A minibinder for a ferritin/DPS domain protein

We start from a helical minibinder of 65 residues, set against a ferritin/DPS domain-containing protein from Mycoplasmatota. Every structure and every shift in binding described here is computed, not measured.

The target sequence: MNKLNYLYTLQASLSVLSLKIKNAHWHLQGETFFEVHEELDKLHEEVSSFTDEVAEKLVMFDMLALGSYQEVLKQSLVSEVEAKHWSVKEVSTTFAHDLKVVLDFIGTLENIDFRVQPVLDEIVLMLHKKVWMFSKLSK

The starting binder: QSDEEKKEEIKRLTTQLVEAFRNGDKKAAKKLLKAIAKLLLELGYEDILVPVIIYRMAQKVEAQQ

Predicted structure:
Amino acid sequence: MNKLNYLYTLQASLSVLSLKIKNAHWHLQGETFFEVHEELDKLHEEVSSFTDEVAEKLVMFDMLALGSYQEVLKQSLVSEVEAKHWSVKEVSTTFAHDLKVVLDFIGTLENIDFRVQPVLDEIVLMLHKKVWMFSKLSK
Amino acid sequence: QSDEEKKEEIKRLTTQLVEAFRNGDKKAAKKLLKAIAKLLLELGYEDILVPVIIYRMAQKVEAQQ
């Protein structure tokens, strides 16, 4: 049993989330379009950067990071969604939920390797802030 | 405990897990995750897939509320 399997779950979840954010970014409609369109681009940049950091951490431990869409979809906590038009309310509820799923998953981890902990702390800071921000869009 | 009994227990524990997440009760959530994971492993599911199975079941329970 691999003590670092949670890194695969994180890589997969952030990878699915990355495309899902772009789906919403490309297909957003409604009021506050310019602001929400930009915030989705910023979220994508942060999620993509942390996806790379998680994948590289796996490689630093002499493991192979996930490299195929099939393995990513199989191991992701975040569900994909087909292309559709997105309202600001859907953006708010979907990403606040998905970000919280990943945040809660990290919060349940035990015996985290000290060489991994700093990356998880940075991810937690980003996720917690974004959960708060996206939750406010539907208020 | 039969497979059917394990599946019914997983359903009950998943409902409790959703409540633990809603209430921010990390101690309960960790305990419930371990219990569900143990049952899923006994039913023959792969270790790497256990978190995915649990979270997808939790999402279905949330959708019914």

The binder's third helix lies along the target. At one end, its D47 hydrogen bonds to target N5, while its I48, L49 and V52 gather around target K74 and Q75. Farther along, binder Y55 rests on target L77, V101 and F105, binder R56 reaches the target backbone, and binder Q59 and E62 meet target H97. From the first helix, F21 touches target D104. From the second, K30 and L33 lean on target T108, and K34 forms a salt bridge with target E110. Each step makes one change to the best binder so far, which we call the template.

1. V52, in the third helix, rests against target Q75. How would V to H at position 52 alter the binder's engagement with the target? It is predicted to weaken engagement greatly. The variant finds no reliable placement, perhaps because a polar ring fits badly where a small hydrophobic side chain sat.

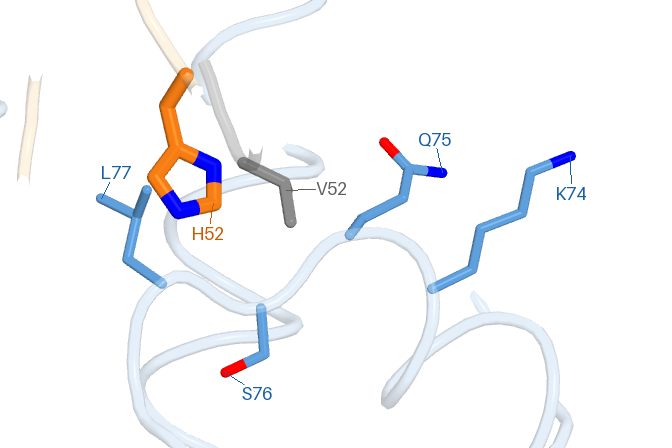
V to H at position 52, with the old side chain gray, the new one orange, and target K74, Q75, S76 and L77 blue. Each close-up shows one of several predicted models, with close polar atoms joined by dashes; only those that persist from model to model count as bonds in the text.

2. L33, in the second helix, leans on target T108. How does L to V at position 33 fare against the template? It fares far better in the prediction and becomes the new template. V33 still touches T108, which now also meets binder F21 and hydrogen bonds to binder Y55, although Y55 leaves target V101. The shorter side chain may let its neighbors settle closer around T108.

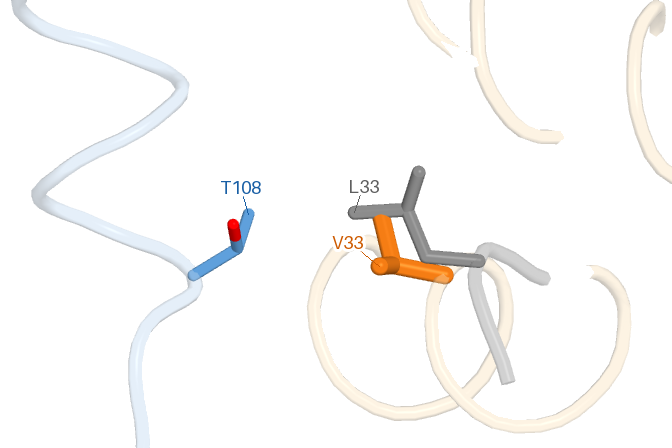
L to V at position 33, beside target T108.

3. F21, in the first helix, lies against target D104 and T108. Should we expect F to W at position 21 to boost binding? No, expect a steep decline. No dependable bound arrangement emerges, which suggests that tryptophan's double ring is too large for this spot.

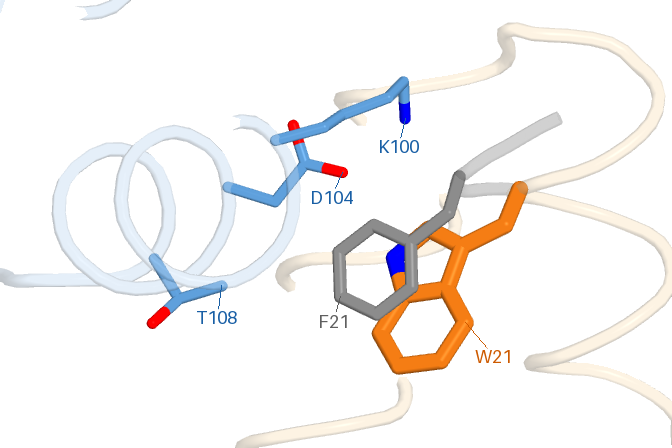
F to W at position 21, near target K100, D104 and T108.

4. P51, in the third helix, touches target F105. Is P to L at position 51 predicted to improve on the template? No, it is a large setback. The binder's position becomes uncertain. Leucine is hydrophobic too, so proline's compactness, or the shape it gives the helix, may be what matters.

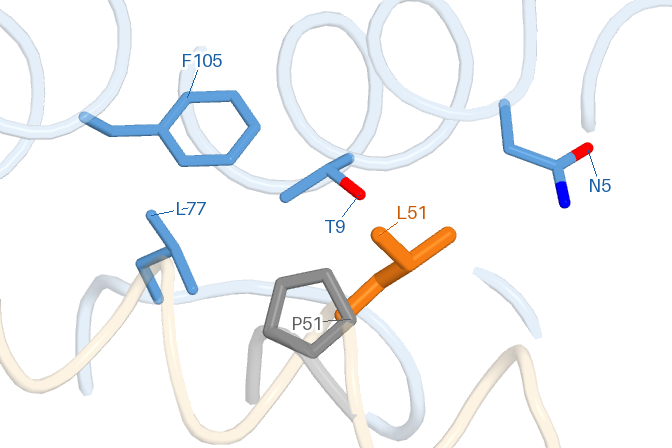
P to L at position 51, laid onto the template's pose, with target N5, T9, L77 and F105.

5. Y55, in the third helix, sits on target L77 and F105 and hydrogen bonds to T108. Does Y to K at position 55 give better affinity than the template has? No, predicted affinity is far poorer. The variant has no convincing fit, plausibly because a flexible, charged chain cannot replace a ring on a hydrophobic patch.

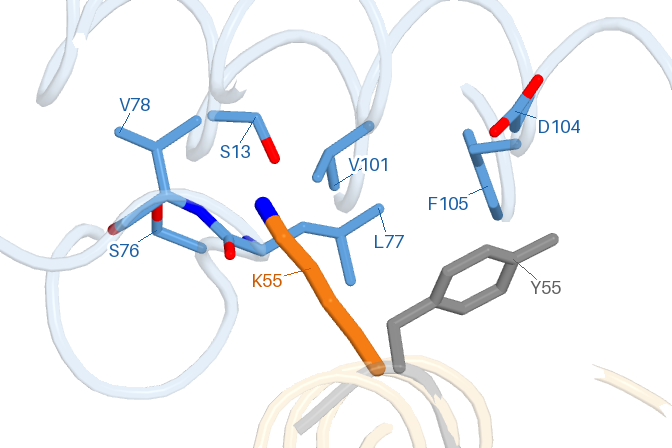
Y to K at position 55, laid onto the template's pose, near target L77, V101, D104 and F105.

6. Return to V52 and its contact with target Q75. How would V to A at position 52 affect engagement? It weakens the modelled engagement. Alanine still touches Q75, but with only a methyl group it probably fills the space less well.

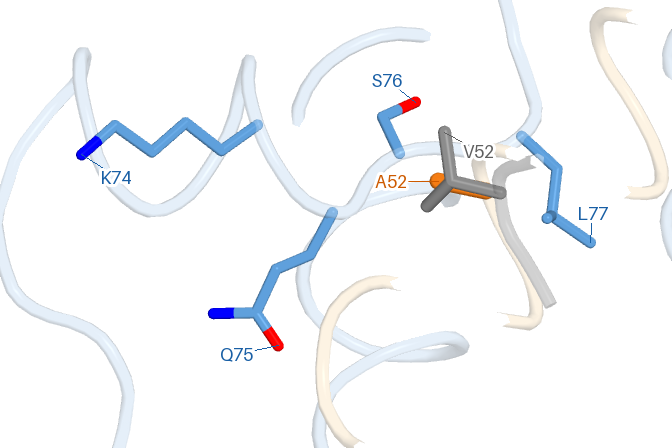
V to A at position 52, beside target K74, Q75, S76 and L77.

7. R56, in the third helix, hydrogen bonds to the backbone of target S76. How does R to P at position 56 fare beside the template? It is predicted to fare far worse, with no settled position on the target. Proline cannot donate that hydrogen bond, and this far into a helix it is likely to distort the binder as well.

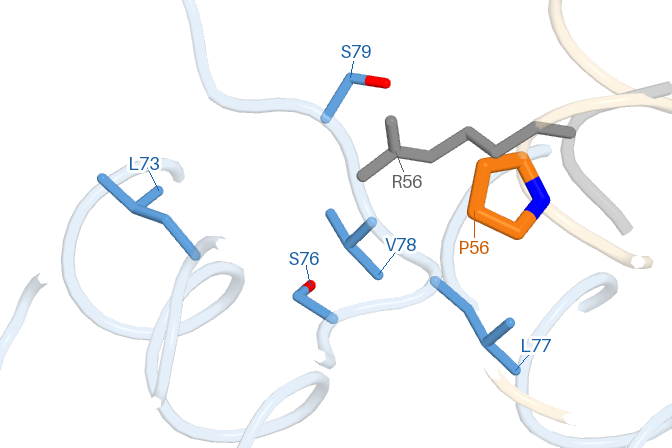
R to P at position 56, near target L73, S76, L77 and V78.

8. K26, in the second helix, lies against target G107. Should we expect a boost in binding from K to Q at position 26? Yes, a boost is predicted, and Q26 joins the template. Glutamine makes no lasting contact with the target here, so the contacts do not explain the gain.

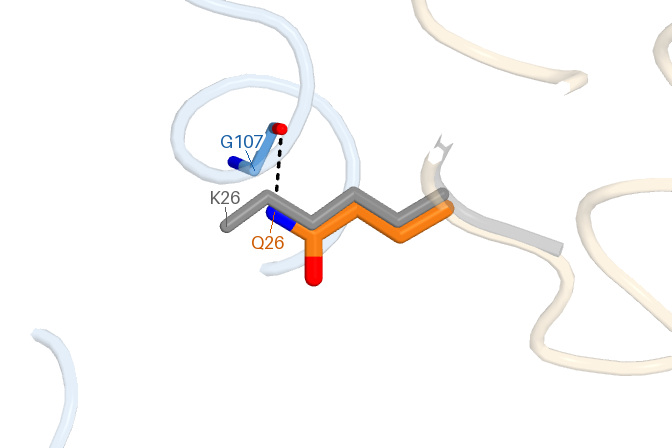
K to Q at position 26, beside target G107.

9. L49, in the third helix, rests on target K74. Would L to R at position 49 be an improvement? No, the prediction is a setback. Arginine keeps the contact and adds a hydrogen bond to the K74 backbone, while binder Q26 comes against target G107. Placing a positive charge beside a lysine may cost more than these additions return.

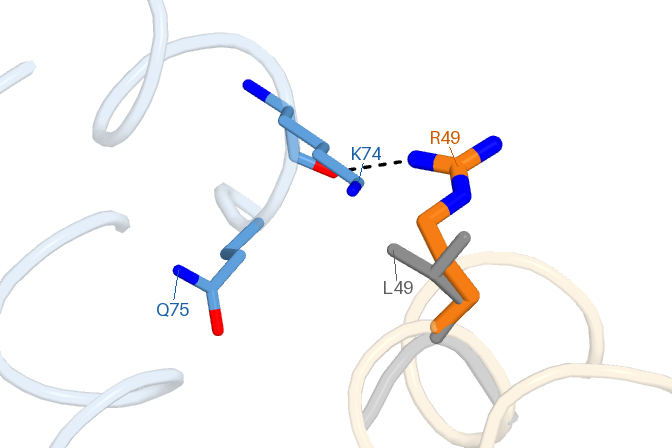
L to R at position 49, beside target K74 and Q75.

10. D47, early in the third helix, only grazes target M1 and N5 in this template. Does D to K at position 47 bring better affinity? No, computed affinity is poorer. Lysine brushes target N2 and N5, while binder R56 loses its bond to the target S76 backbone and binder Q59 leaves target H97. Reversing the charge may shift how the whole helix sits.

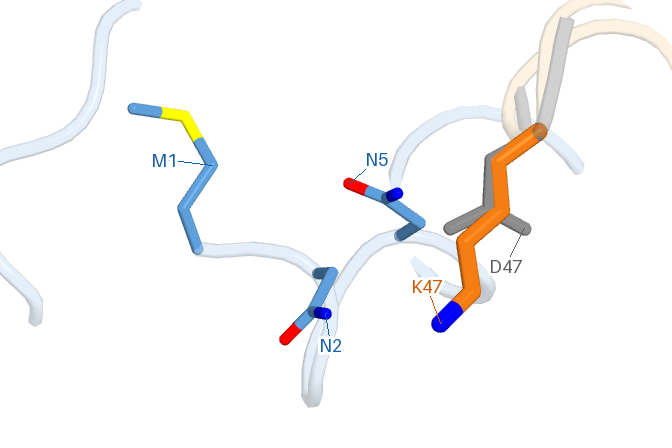
D to K at position 47, near target M1, N2 and N5.

11. Y55 holds its ring against target L77 and F105, with a hydrogen bond to T108. How would Y to F at position 55 alter engagement? It strengthens predicted engagement, and we carry F55 forward. The hydrogen bond goes, but the ring keeps L77 and F105 and also meets target D104. Tyrosine's hydroxyl may have cost more to bury than its bond repaid.

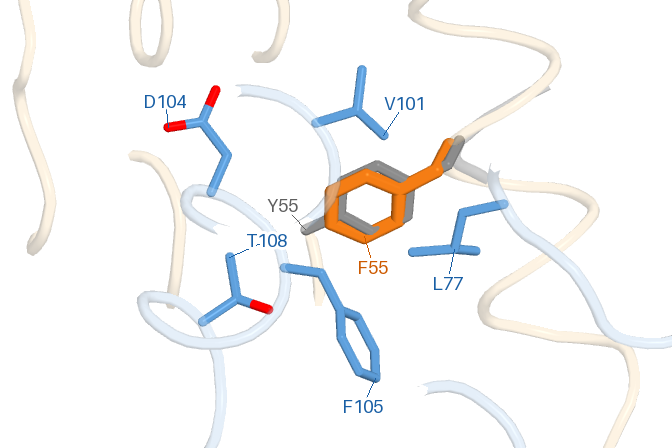
Y to F at position 55, among target L77, V101, D104, F105 and T108.

12. V52 still sits against target Q75. How does V to Y at position 52 fare compared with the template? It fares far worse in the prediction and cannot be placed with any certainty. Taken with histidine and alanine, this suggests a snug space that valine fills and a ring overfills.

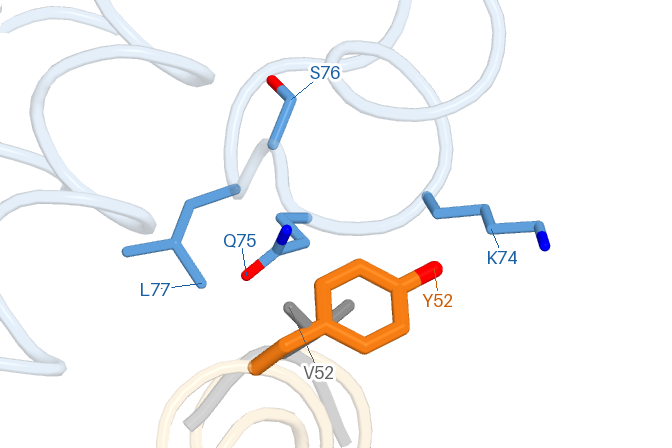
V to Y at position 52, beside target K74, Q75, S76 and L77.

13. F55 touches target L77, D104 and F105. Should we expect F to I at position 55 to boost binding? No, expect a sharp decline. Isoleucine keeps only L77, and binder Q59 loses both its bond to the L77 backbone and its contact with target V101. Being hydrophobic seems insufficient here without the reach and flat face of a ring.

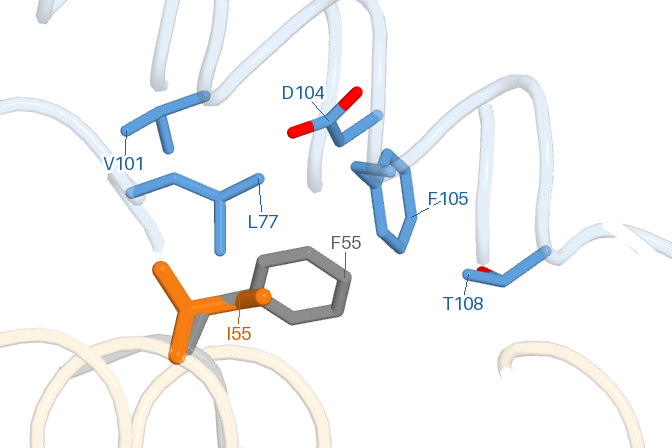
F to I at position 55, among target L77, V101, D104, F105 and T108.

14. K30, in the second helix, leans on target T108. Is K to H at position 30 predicted to be an improvement? No, it loses ground. Histidine keeps T108 and hydrogen bonds to target E110, but binder D47 loses its bond to target N5. Lysine's positive charge may suit the acidic E110 nearby better than a mostly neutral ring does.

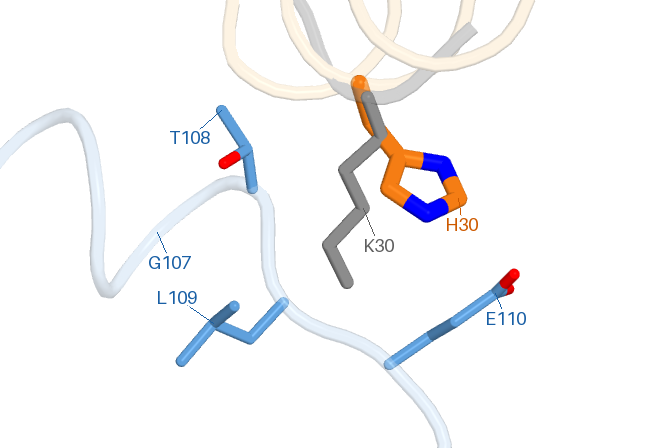
K to H at position 30, near target G107, T108, L109 and E110.

15. I48, in the third helix, nestles among target N5, Y8 and Q75. Does I to L at position 48 give better affinity? No, predicted affinity is about equal, and the template keeps I48. Leucine touches the same residues, so this site appears to accept either branching pattern.

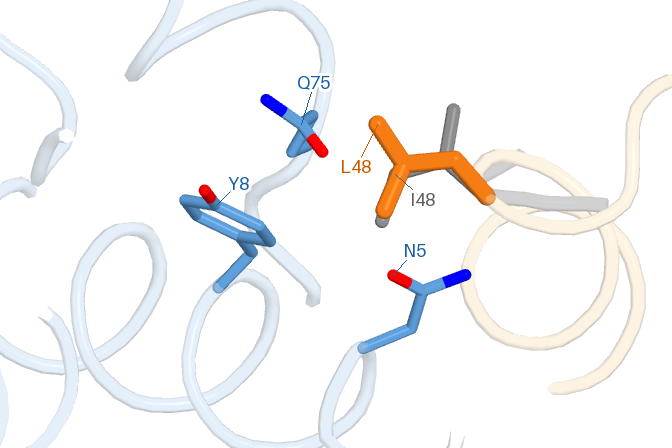
I to L at position 48, among target N5, Y8 and Q75.

16. Consider F55 again, on target L77, D104 and F105. What would F to R at position 55 do to engagement? It weakens the modelled engagement severely, leaving no trustworthy arrangement of the complex. As with lysine, the likely trouble is a charge on a largely hydrophobic patch, even with the acidic D104 close by.

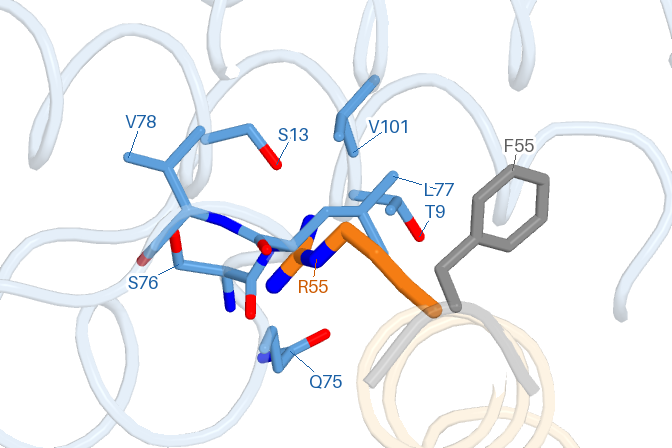
F to R at position 55, laid onto the template's pose, near target Q75, S76, L77 and V101.

17. With the same ring on target L77, D104 and F105 as our reference, how does F to Q at position 55 fare? It is predicted to fare far worse, and no clear binding position emerges. Glutamine is neutral, so charge alone cannot account for the pattern here. The missing aromatic ring is the likelier common cause.

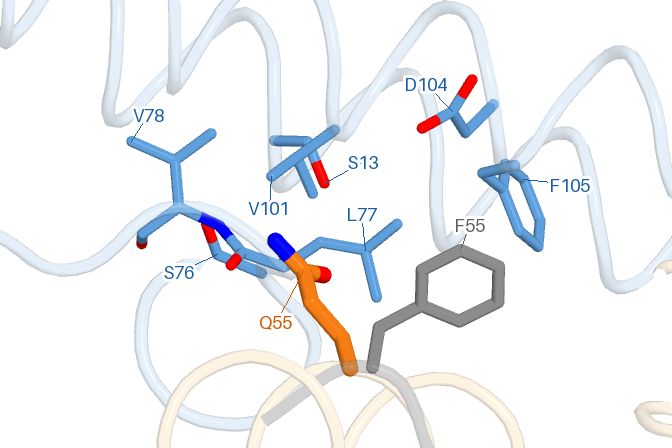
F to Q at position 55, laid onto the template's pose, near target L77, V101, D104 and F105.

18. F21 lies on target D104 and T108, and its backbone hydrogen bonds to target K100. Should we expect F to P at position 21 to boost binding? No, expect a large decline. Proline merely skims K100, and binder E62 loses its bond to target H97. Removing the ring probably leaves a gap, and proline may also disturb the first helix.

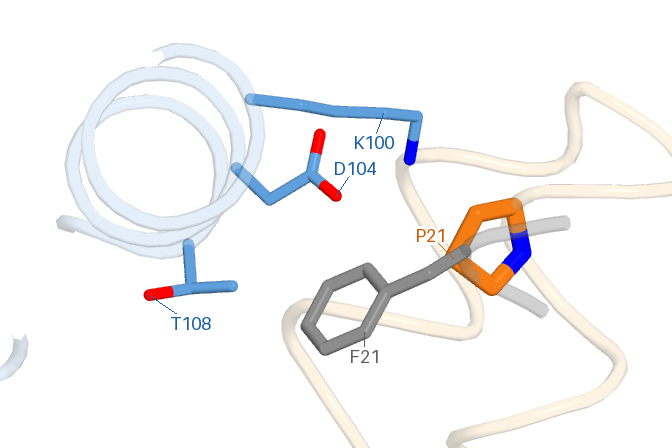
F to P at position 21, near target K100, D104 and T108.

The best design overall is the template from step 11, which carries L to V at position 33, K to Q at position 26 and Y to F at position 55. It is predicted to bind far better than the starting design, and its interface is modelled with confidence.

Its sequence: QSDEEKKEEIKRLTTQLVEAFRNGDQKAAKKLVKAIAKLLLELGYEDILVPVIIFRMAQKVEAQQ

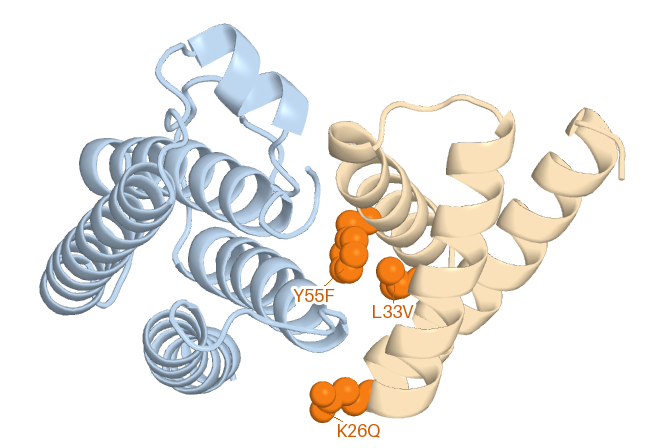
The whole final complex, with the target pale blue, the binder pale orange and the side chains that differ from the start as orange spheres.

So what does this target want from a binder? The predictions favor phenylalanine at binder position 55, against target L77, D104 and F105, and another at position 21, against target D104 and T108. Around these rings they favor compact side chains: V33 at target T108, P51 at target F105 and V52 at target Q75. Position 48 takes isoleucine or leucine, and position 49 prefers leucine to arginine.

Among the binder's polar residues, the predictions favor keeping D47 by target N5, K30 by target T108 and R56 on the backbone of target S76. They also favor Q26, which in the final model hydrogen bonds to the backbone of target G107. They argue against losing the ring at position 55, enlarging it at 21, putting a ring or an alanine at 52, introducing proline at 21 or 56, and adding positive charge at 47 or 49. An extra hydrogen bond is no guarantee of better predicted binding on this surface, where a close fit appears to count for more.